Interviewer: The target is a SAM domain-containing protein from Rhizophagus irregularis, possibly a single domain of it: MDLCLKEIIHNFTTNELLFYLDNLNLQLDQEDIEILKRSKISGPNFLHLNKEDLLRINLELGPAITLSVFISKINAGTVQQEDLIPCIMRMKRPYSEYF

The starting nanobody, numbered sequentially along its chain, is: QVQLQESGGGLVQAGGSLRLSCAASGNSFSTRTFGWYRQAPGKERELVASISKWGVAVYADSVKGRFTISRDNAKNTVYLQMNSLKPEDTAVYYCAAAESSSVPGPRPIEEDFAYWGQGTQVTVSS

Here is the predicted structure of the unmutated complex.
Amino acid sequence: MDLCLKEIIHNFTTNELLFYLDNLNLQLDQEDIEILKRSKISGPNFLHLNKEDLLRINLELGPAITLSVFISKINAGTVQQEDLIPCIMRMKRPYSEYF
Amino acid sequence: QVQLQESGGGLVQAGGSLRLSCAASGNSFSTRTFGWYRQAPGKERELVASISKWGVAVYADSVKGRFTISRDNAKNTVYLQMNSLKPEDTAVYYCAAAESSSVPGPRPIEEDFAYWGQGTQVTVSS
């Protein structure tokens, strides 16, 4: 079984998810992080969001598109290494340090 | 390039409080993830808390609810407020800083941090 980013993210609490997103090069600002925190978005919820959901919680169009594309790539299993934490066999970190 | 100076350590009775400070010099303070680590004699250094550039904090289970990490970008300083201290909290506490965008996970590992302070001793007496 491919222990991809989808499975790793699914186990994130809200704070773990936001810490992770804040450390990615997704061009999110402090307001974007606060909106997600206030909306109590956790790993499982995050994976089900689309652009319209993100706009509904008052993200601006830029961040909403950025996150919706990122989520779509995770769900499709097409996330590229330069964008994210490495999956399974190519992870720079031991699997246990994600959980 | 980046220098970190901890202060605020000392001797305190169990149940007491201390506030550690980590003054950072060098560039890019506002974009870095910081962490507090501690090492007790004969034990491995362990993460206590970490804070991302926009202020998202993660904590070791042993300190949740008692310790609070914060940052003041205007003063280039990271803080660790330690409440309800226990003898088990006795250790040397280290401030650490990562390069910008170099912590690719839900919490840091020790290898993510490029810069380390000299440490400050915290001793909690029973």

Designer: All the structures and changes in binding here come from computation, not measurement.

Interviewer: The first candidate takes the nanobody's Val58 to Ile, in CDR2. What happens?

Designer: A large predicted loss. Ile58 rests against the target's Phe19 as valine does, but the pose shifts, and the nanobody's Val103 leaves Phe19 while its Pro106 leaves the target's Tyr98. The rearrangement may matter more than the extra carbon itself.

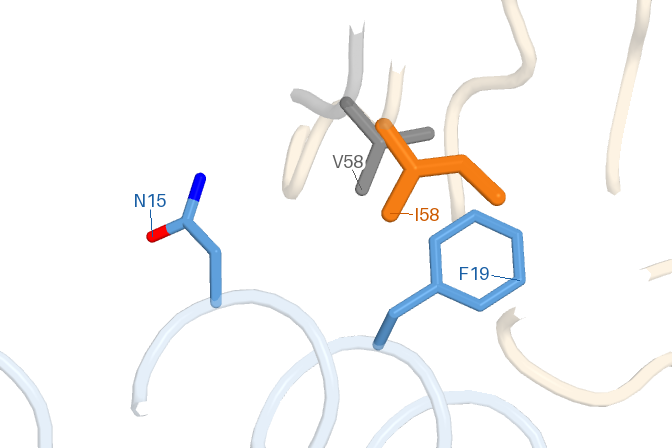
Val58 to Ile near target Asn15 and Phe19, with the old side chain gray, the new one orange and target residues blue. Only one of the repeated predictions is pictured each time, with dashes for its possible hydrogen bonds; the text goes by what most predictions agree on, which may be fewer bonds.

Interviewer: What about Ser52 to Met, also in CDR2?

Designer: It ranks far lower. Ser52 sits against the target's Phe19 and hydrogen-bonds to its Asp22, whereas methionine yields no reliable model of the complex. A long side chain without a hydroxyl probably suits this spot poorly.

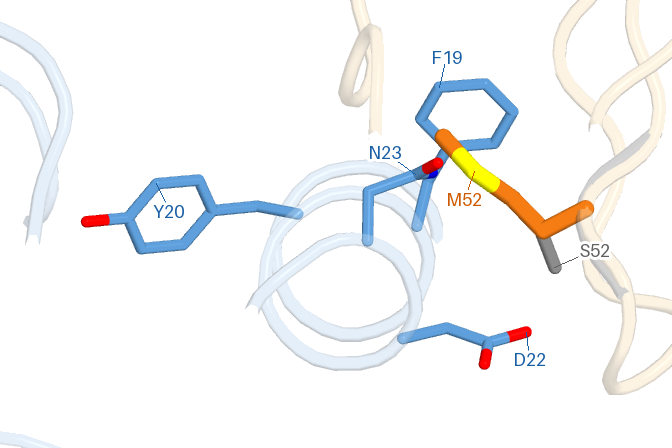
Ser52 to Met, laid onto the earlier pose, with target Phe19, Tyr20, Asp22 and Asn23.

Interviewer: And Ser101 to Glu, in CDR3?

Designer: That is predicted to weaken binding sharply. Serine only grazes the target's Asn23, and glutamate only grazes its Asn25, so the local contacts explain little. The pose does move, again separating Val103 from target Phe19 and Pro106 from target Tyr98.

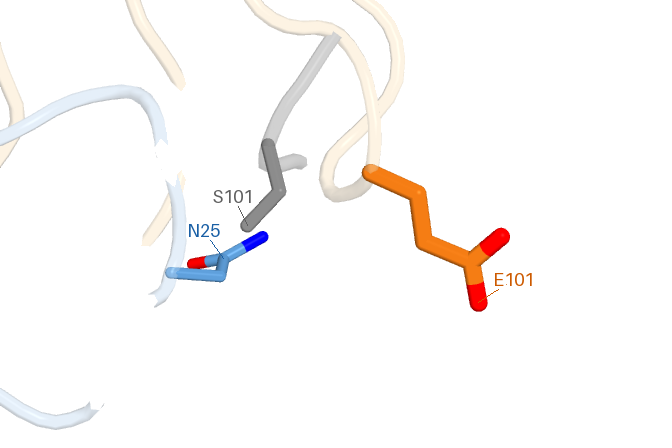
Ser101 to Glu near target Asn25, with the old binder laid onto the new pose.

Interviewer: How does Val56 to Gly fare, in CDR2?

Designer: It ranks far below the template. Val56 nestles against Asn15, Leu18 and Phe19 on a target helix, and with glycine the placement becomes uncertain. Removing the side chain presumably strips away important nonpolar packing.

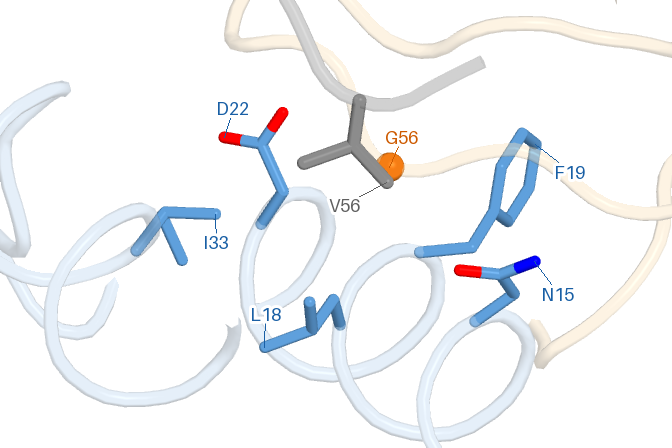
Val56 to Gly, with target Asn15, Leu18, Phe19, Asp22 and Ile33.

Interviewer: Next is Pro108 to Gln, in CDR3.

Designer: The predicted loss is large. Both residues touch the target's Phe19, but glutamine comes with a shifted pose, in which Val103 loses Phe19 and Pro106 trades target Glu16 and Tyr98 for Ile8 and Tyr20. A polar amide may be a poor partner for that aromatic ring.

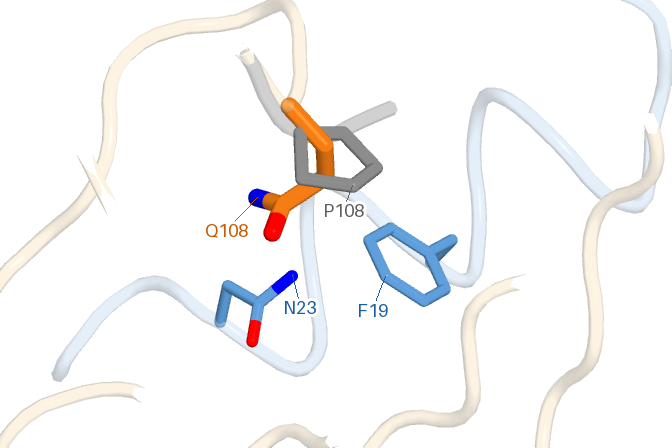
Pro108 to Gln near target Phe19 and Asn23, with the old binder laid onto the new pose.

Interviewer: What does Ile109 to Arg do, one position along?

Designer: It is predicted to weaken binding. Isoleucine lies against the target's Arg93. Arginine forms a salt bridge with target Glu97, but also brings its positive charge close to Arg93. That repulsion may outweigh the new pairing, and Val103 again loses target Phe19.

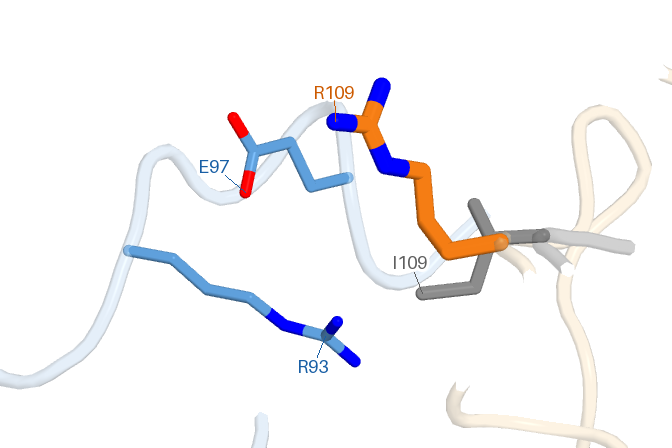
Ile109 to Arg, with target Arg93 and Glu97.

Interviewer: And Pro108 to Leu?

Designer: It ranks about level, so the starting design remains the template. Leucine keeps the contact with target Phe19, although the pose shifts and other contacts are exchanged. Set beside glutamine, this suggests that nonpolar character matters more here than proline's rigid ring.

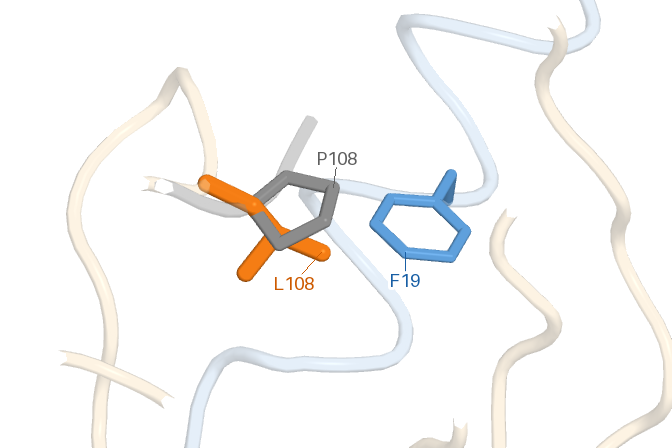
Pro108 to Leu beside target Phe19, with the old binder laid onto the new pose.

Interviewer: Back in CDR2, what comes of Trp54 to Phe?

Designer: A predicted gain, and this candidate becomes the template. Tryptophan lies against the target's Asp22, Asp29, Gln30 and Ile33 and hydrogen-bonds to the backbone of its Leu28. Phenylalanine gives up that bond but packs against Leu28 as well as the others, keeping its own backbone bond to Asp22. The smaller ring may simply fit better.

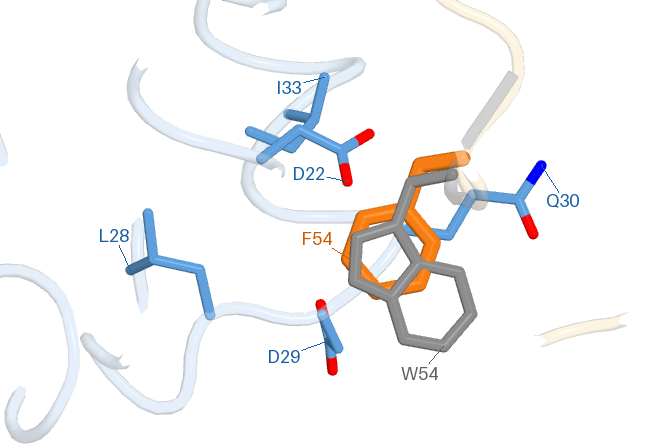
Trp54 to Phe, with target Asp22, Leu28, Asp29, Gln30 and Ile33.

Interviewer: Then Phe54 to Gly, at the same position?

Designer: It ranks much lower. The backbone hydrogen bond to target Asp22 survives, but all the ring's packing disappears. The nanobody's Lys53 picks up contacts with Asp22, apparently too little to replace the surface the ring covers.

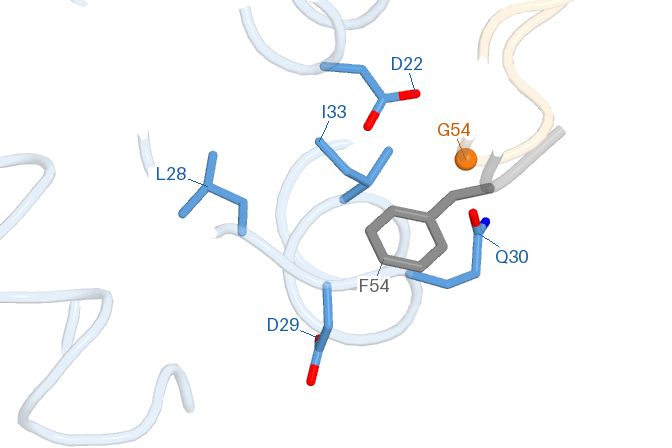
Phe54 to Gly, with target Asp22, Leu28, Asp29, Gln30 and Ile33.

Interviewer: How about Val56 to Ser?

Designer: Binding is predicted to weaken greatly. Serine still reaches the target's Leu18 and Phe19 but loses its Asn15. Together with glycine, this points to a need for valine's nonpolar bulk.

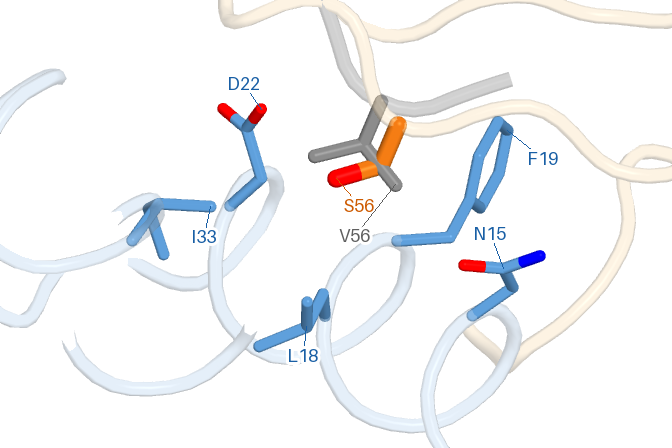
Val56 to Ser, with target Asn15, Leu18, Phe19, Asp22 and Ile33.

Interviewer: And Val103 to Ser, in CDR3?

Designer: That is a predicted loss. Valine leans on the target's Phe19, while serine instead touches its Asn23 and hydrogen-bonds to that residue's backbone. The polar contact seems not to repay the lost hydrophobic one.

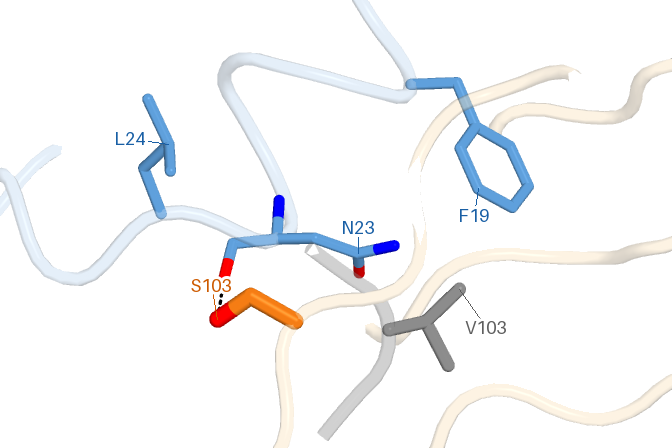
Val103 to Ser, with target Phe19, Asn23 and Leu24.

Interviewer: In CDR1, what is the result of Thr33 to Phe?

Designer: The candidate ranks far lower. Threonine both touches the target's Phe19 and hydrogen-bonds to its Asn23. Phenylalanine merely rests against Asn23, having no hydroxyl to offer, and is perhaps too big to sit where threonine does.

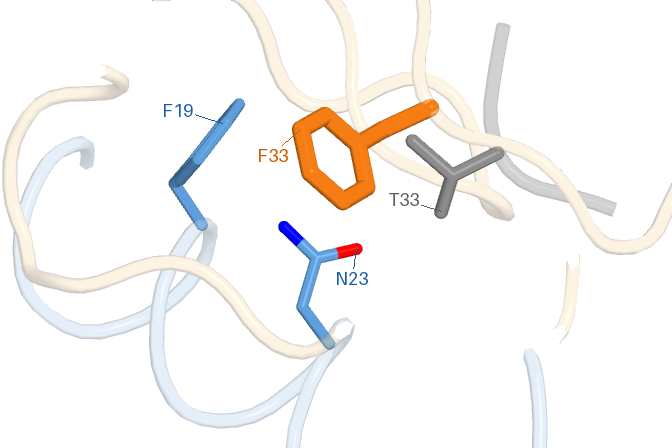
Thr33 to Phe, with target Phe19 and Asn23.

Interviewer: What happens with Lys53 to Tyr, in CDR2?

Designer: A steep predicted loss. Lysine only brushes the target's Asp22, whereas tyrosine packs against it and adds hydrogen bonds, so the contacts don't explain the result. One possibility is that lysine's positive charge is useful near this acidic residue.

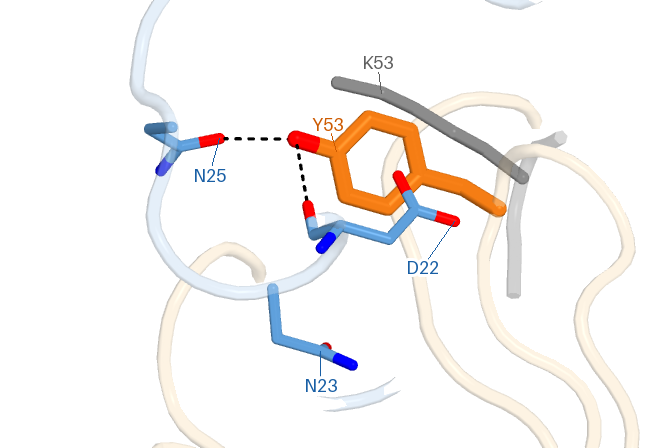
Lys53 to Tyr, with target Asp22, Asn23 and Asn25.

Interviewer: And Pro104 to Arg, in CDR3?

Designer: It is predicted to strengthen binding, and it joins Phe54 in the template. Proline sits against the target's Arg90, while arginine only skims its Tyr20 and Glu82. Elsewhere, Lys53 gains a hydrogen bond to the backbone of target Asp22, and Val103 regains a contact with target Asn23. The benefit may be indirect, since arginine itself touches so little.

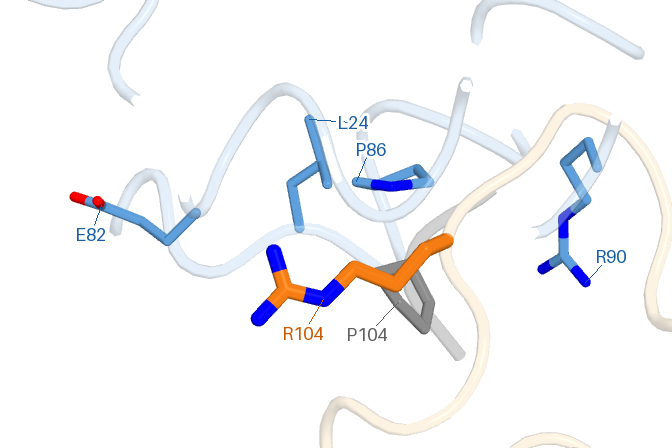
Pro104 to Arg, with target Leu24, Glu82, Pro86 and Arg90.

Interviewer: What about Phe54 to Arg?

Designer: It falls far down the ranking. Phenylalanine lies against the target's Asp22, Asp29 and Gln30, and with arginine no dependable pose emerges. Despite the acidic neighbors, this site appears to prefer an aromatic ring to a flexible positive side chain.

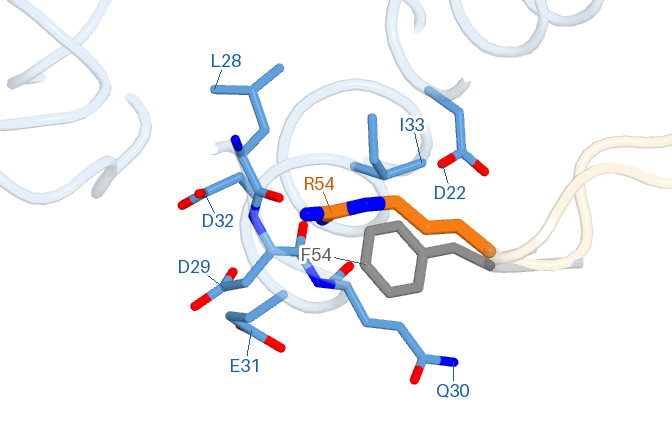
Phe54 to Arg, laid onto the earlier pose, with target Asp22 and the stretch from Leu28 to Ile33.

Interviewer: Val58 to Ile comes up again, now alongside Phe54 and Arg104. How does it do?

Designer: Predicted binding is essentially unchanged, and the template keeps valine. Isoleucine holds on to the target's Phe19 and also reaches its Asn15 and Glu16. The same edit brings a shifted pose and a large predicted loss in the starting design, so its effect seems to depend on the rest of the nanobody.

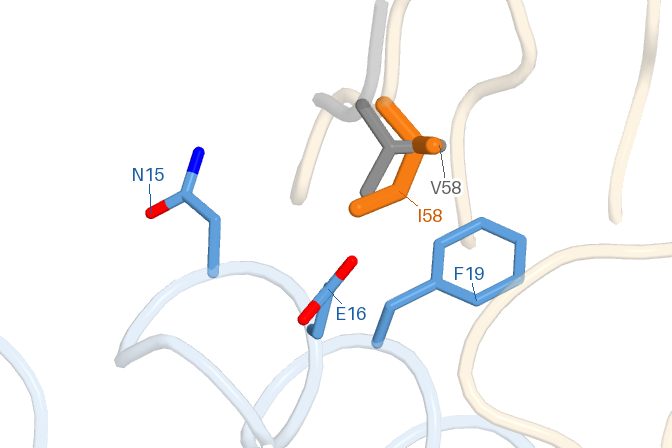
Val58 to Ile, with target Asn15, Glu16 and Phe19.

Interviewer: And Pro106 to Tyr, in CDR3?

Designer: That is predicted to weaken binding substantially. Proline sits against the target's Phe12 and Glu16. Tyrosine keeps Phe12 but swaps Glu16 for Ile8 and Tyr20, and Val103 comes away from target Phe19. The larger residue may disturb how the loop settles.

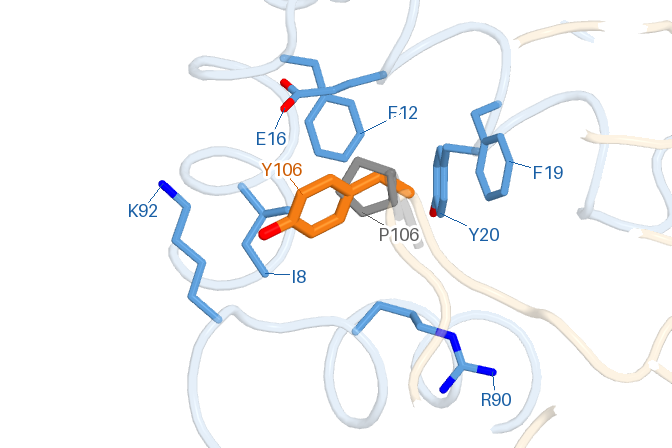
Pro106 to Tyr, with target residues including Ile8, Phe12, Glu16, Phe19 and Tyr20.

Interviewer: Where does Val58 to Met land?

Designer: Below the template. Methionine keeps target Phe19 and adds Asn15, but the nanobody's Ser50 loses Phe19 and its Val56 loses Asn15. The longer side chain seems to make its contacts at its neighbors' expense.

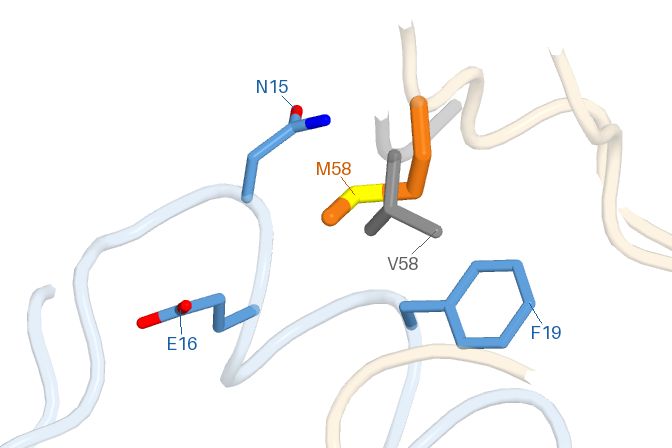
Val58 to Met, with target Asn15, Glu16 and Phe19.

Interviewer: And Ser52 to His?

Designer: A large predicted loss. Serine's fit against target Phe19 and its bond to Asp22 give way to a complex that cannot be modelled with confidence. Histidine can hydrogen-bond and methionine cannot, yet both fare badly, which suggests that size is the shared problem.

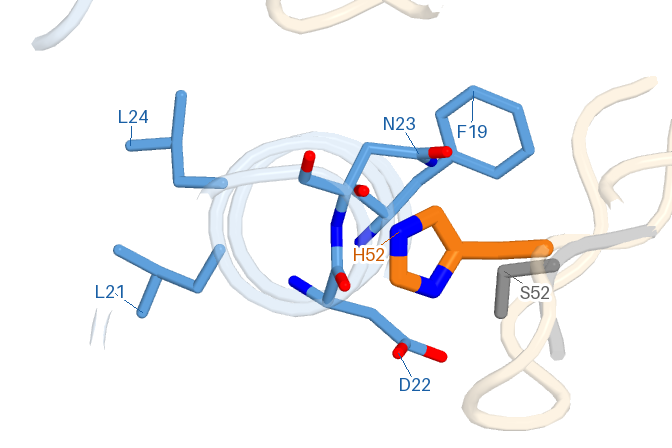
Ser52 to His, laid onto the earlier pose, with target Phe19, Leu21, Asp22, Asn23 and Leu24.

Interviewer: Which design comes out best overall?

Designer: The one carrying Trp54 to Phe and Pro104 to Arg. It ranks higher than the start, and its interface is predicted with confidence: QVQLQESGGGLVQAGGSLRLSCAASGNSFSTRTFGWYRQAPGKERELVASISKFGVAVYADSVKGRFTISRDNAKNTVYLQMNSLKPEDTAVYYCAAAESSSVRGPRPIEEDFAYWGQGTQVTVSS

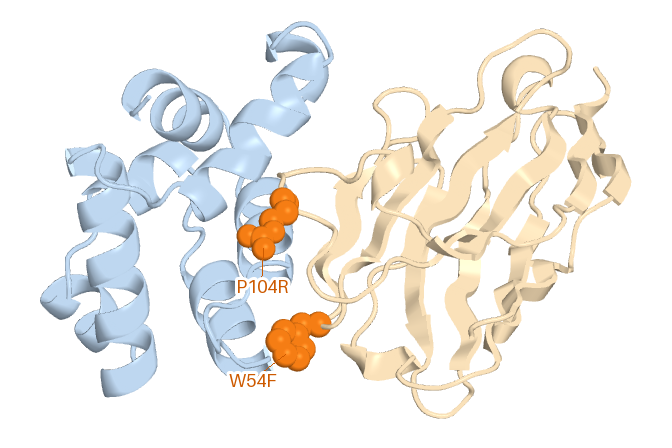
The final complex, with the target pale blue, the nanobody pale orange and the side chains that differ from the start as orange spheres.

Interviewer: So what does this target want from a binder?

Designer: The predictions favor a close fit around the target's Phe19, which the nanobody surrounds with Thr33, Ser50, Ser52, Val56, Val58, Val103 and Pro108. Compact nonpolar side chains do best at 56, 58 and 103, and either proline or leucine serves at 108. Small hydroxyl-bearing residues suit 33 and 52, where they hydrogen-bond to target Asn23 and Asp22 respectively.

Around that core, the models favor an aromatic ring at 54, phenylalanine over tryptophan, against target Asp22, Asp29 and Gln30. They also prefer lysine at 53, proline at 106 against target Phe12 and Glu16, and arginine at 104, though the reason for that last preference is unclear. The nanobody's Arg107 forms a salt bridge with target Glu16, but no candidate tests it.

The predictions argue against bulk at 33, 52 and 106, polar replacements at 56, 103 and 108, glycine at 54 or 56, glutamate at 101, and arginine at 54 or at 109, beside the target's Arg93. Extra contacts alone are no guarantee of a predicted gain, especially when they come with lost packing on the target's Phe19.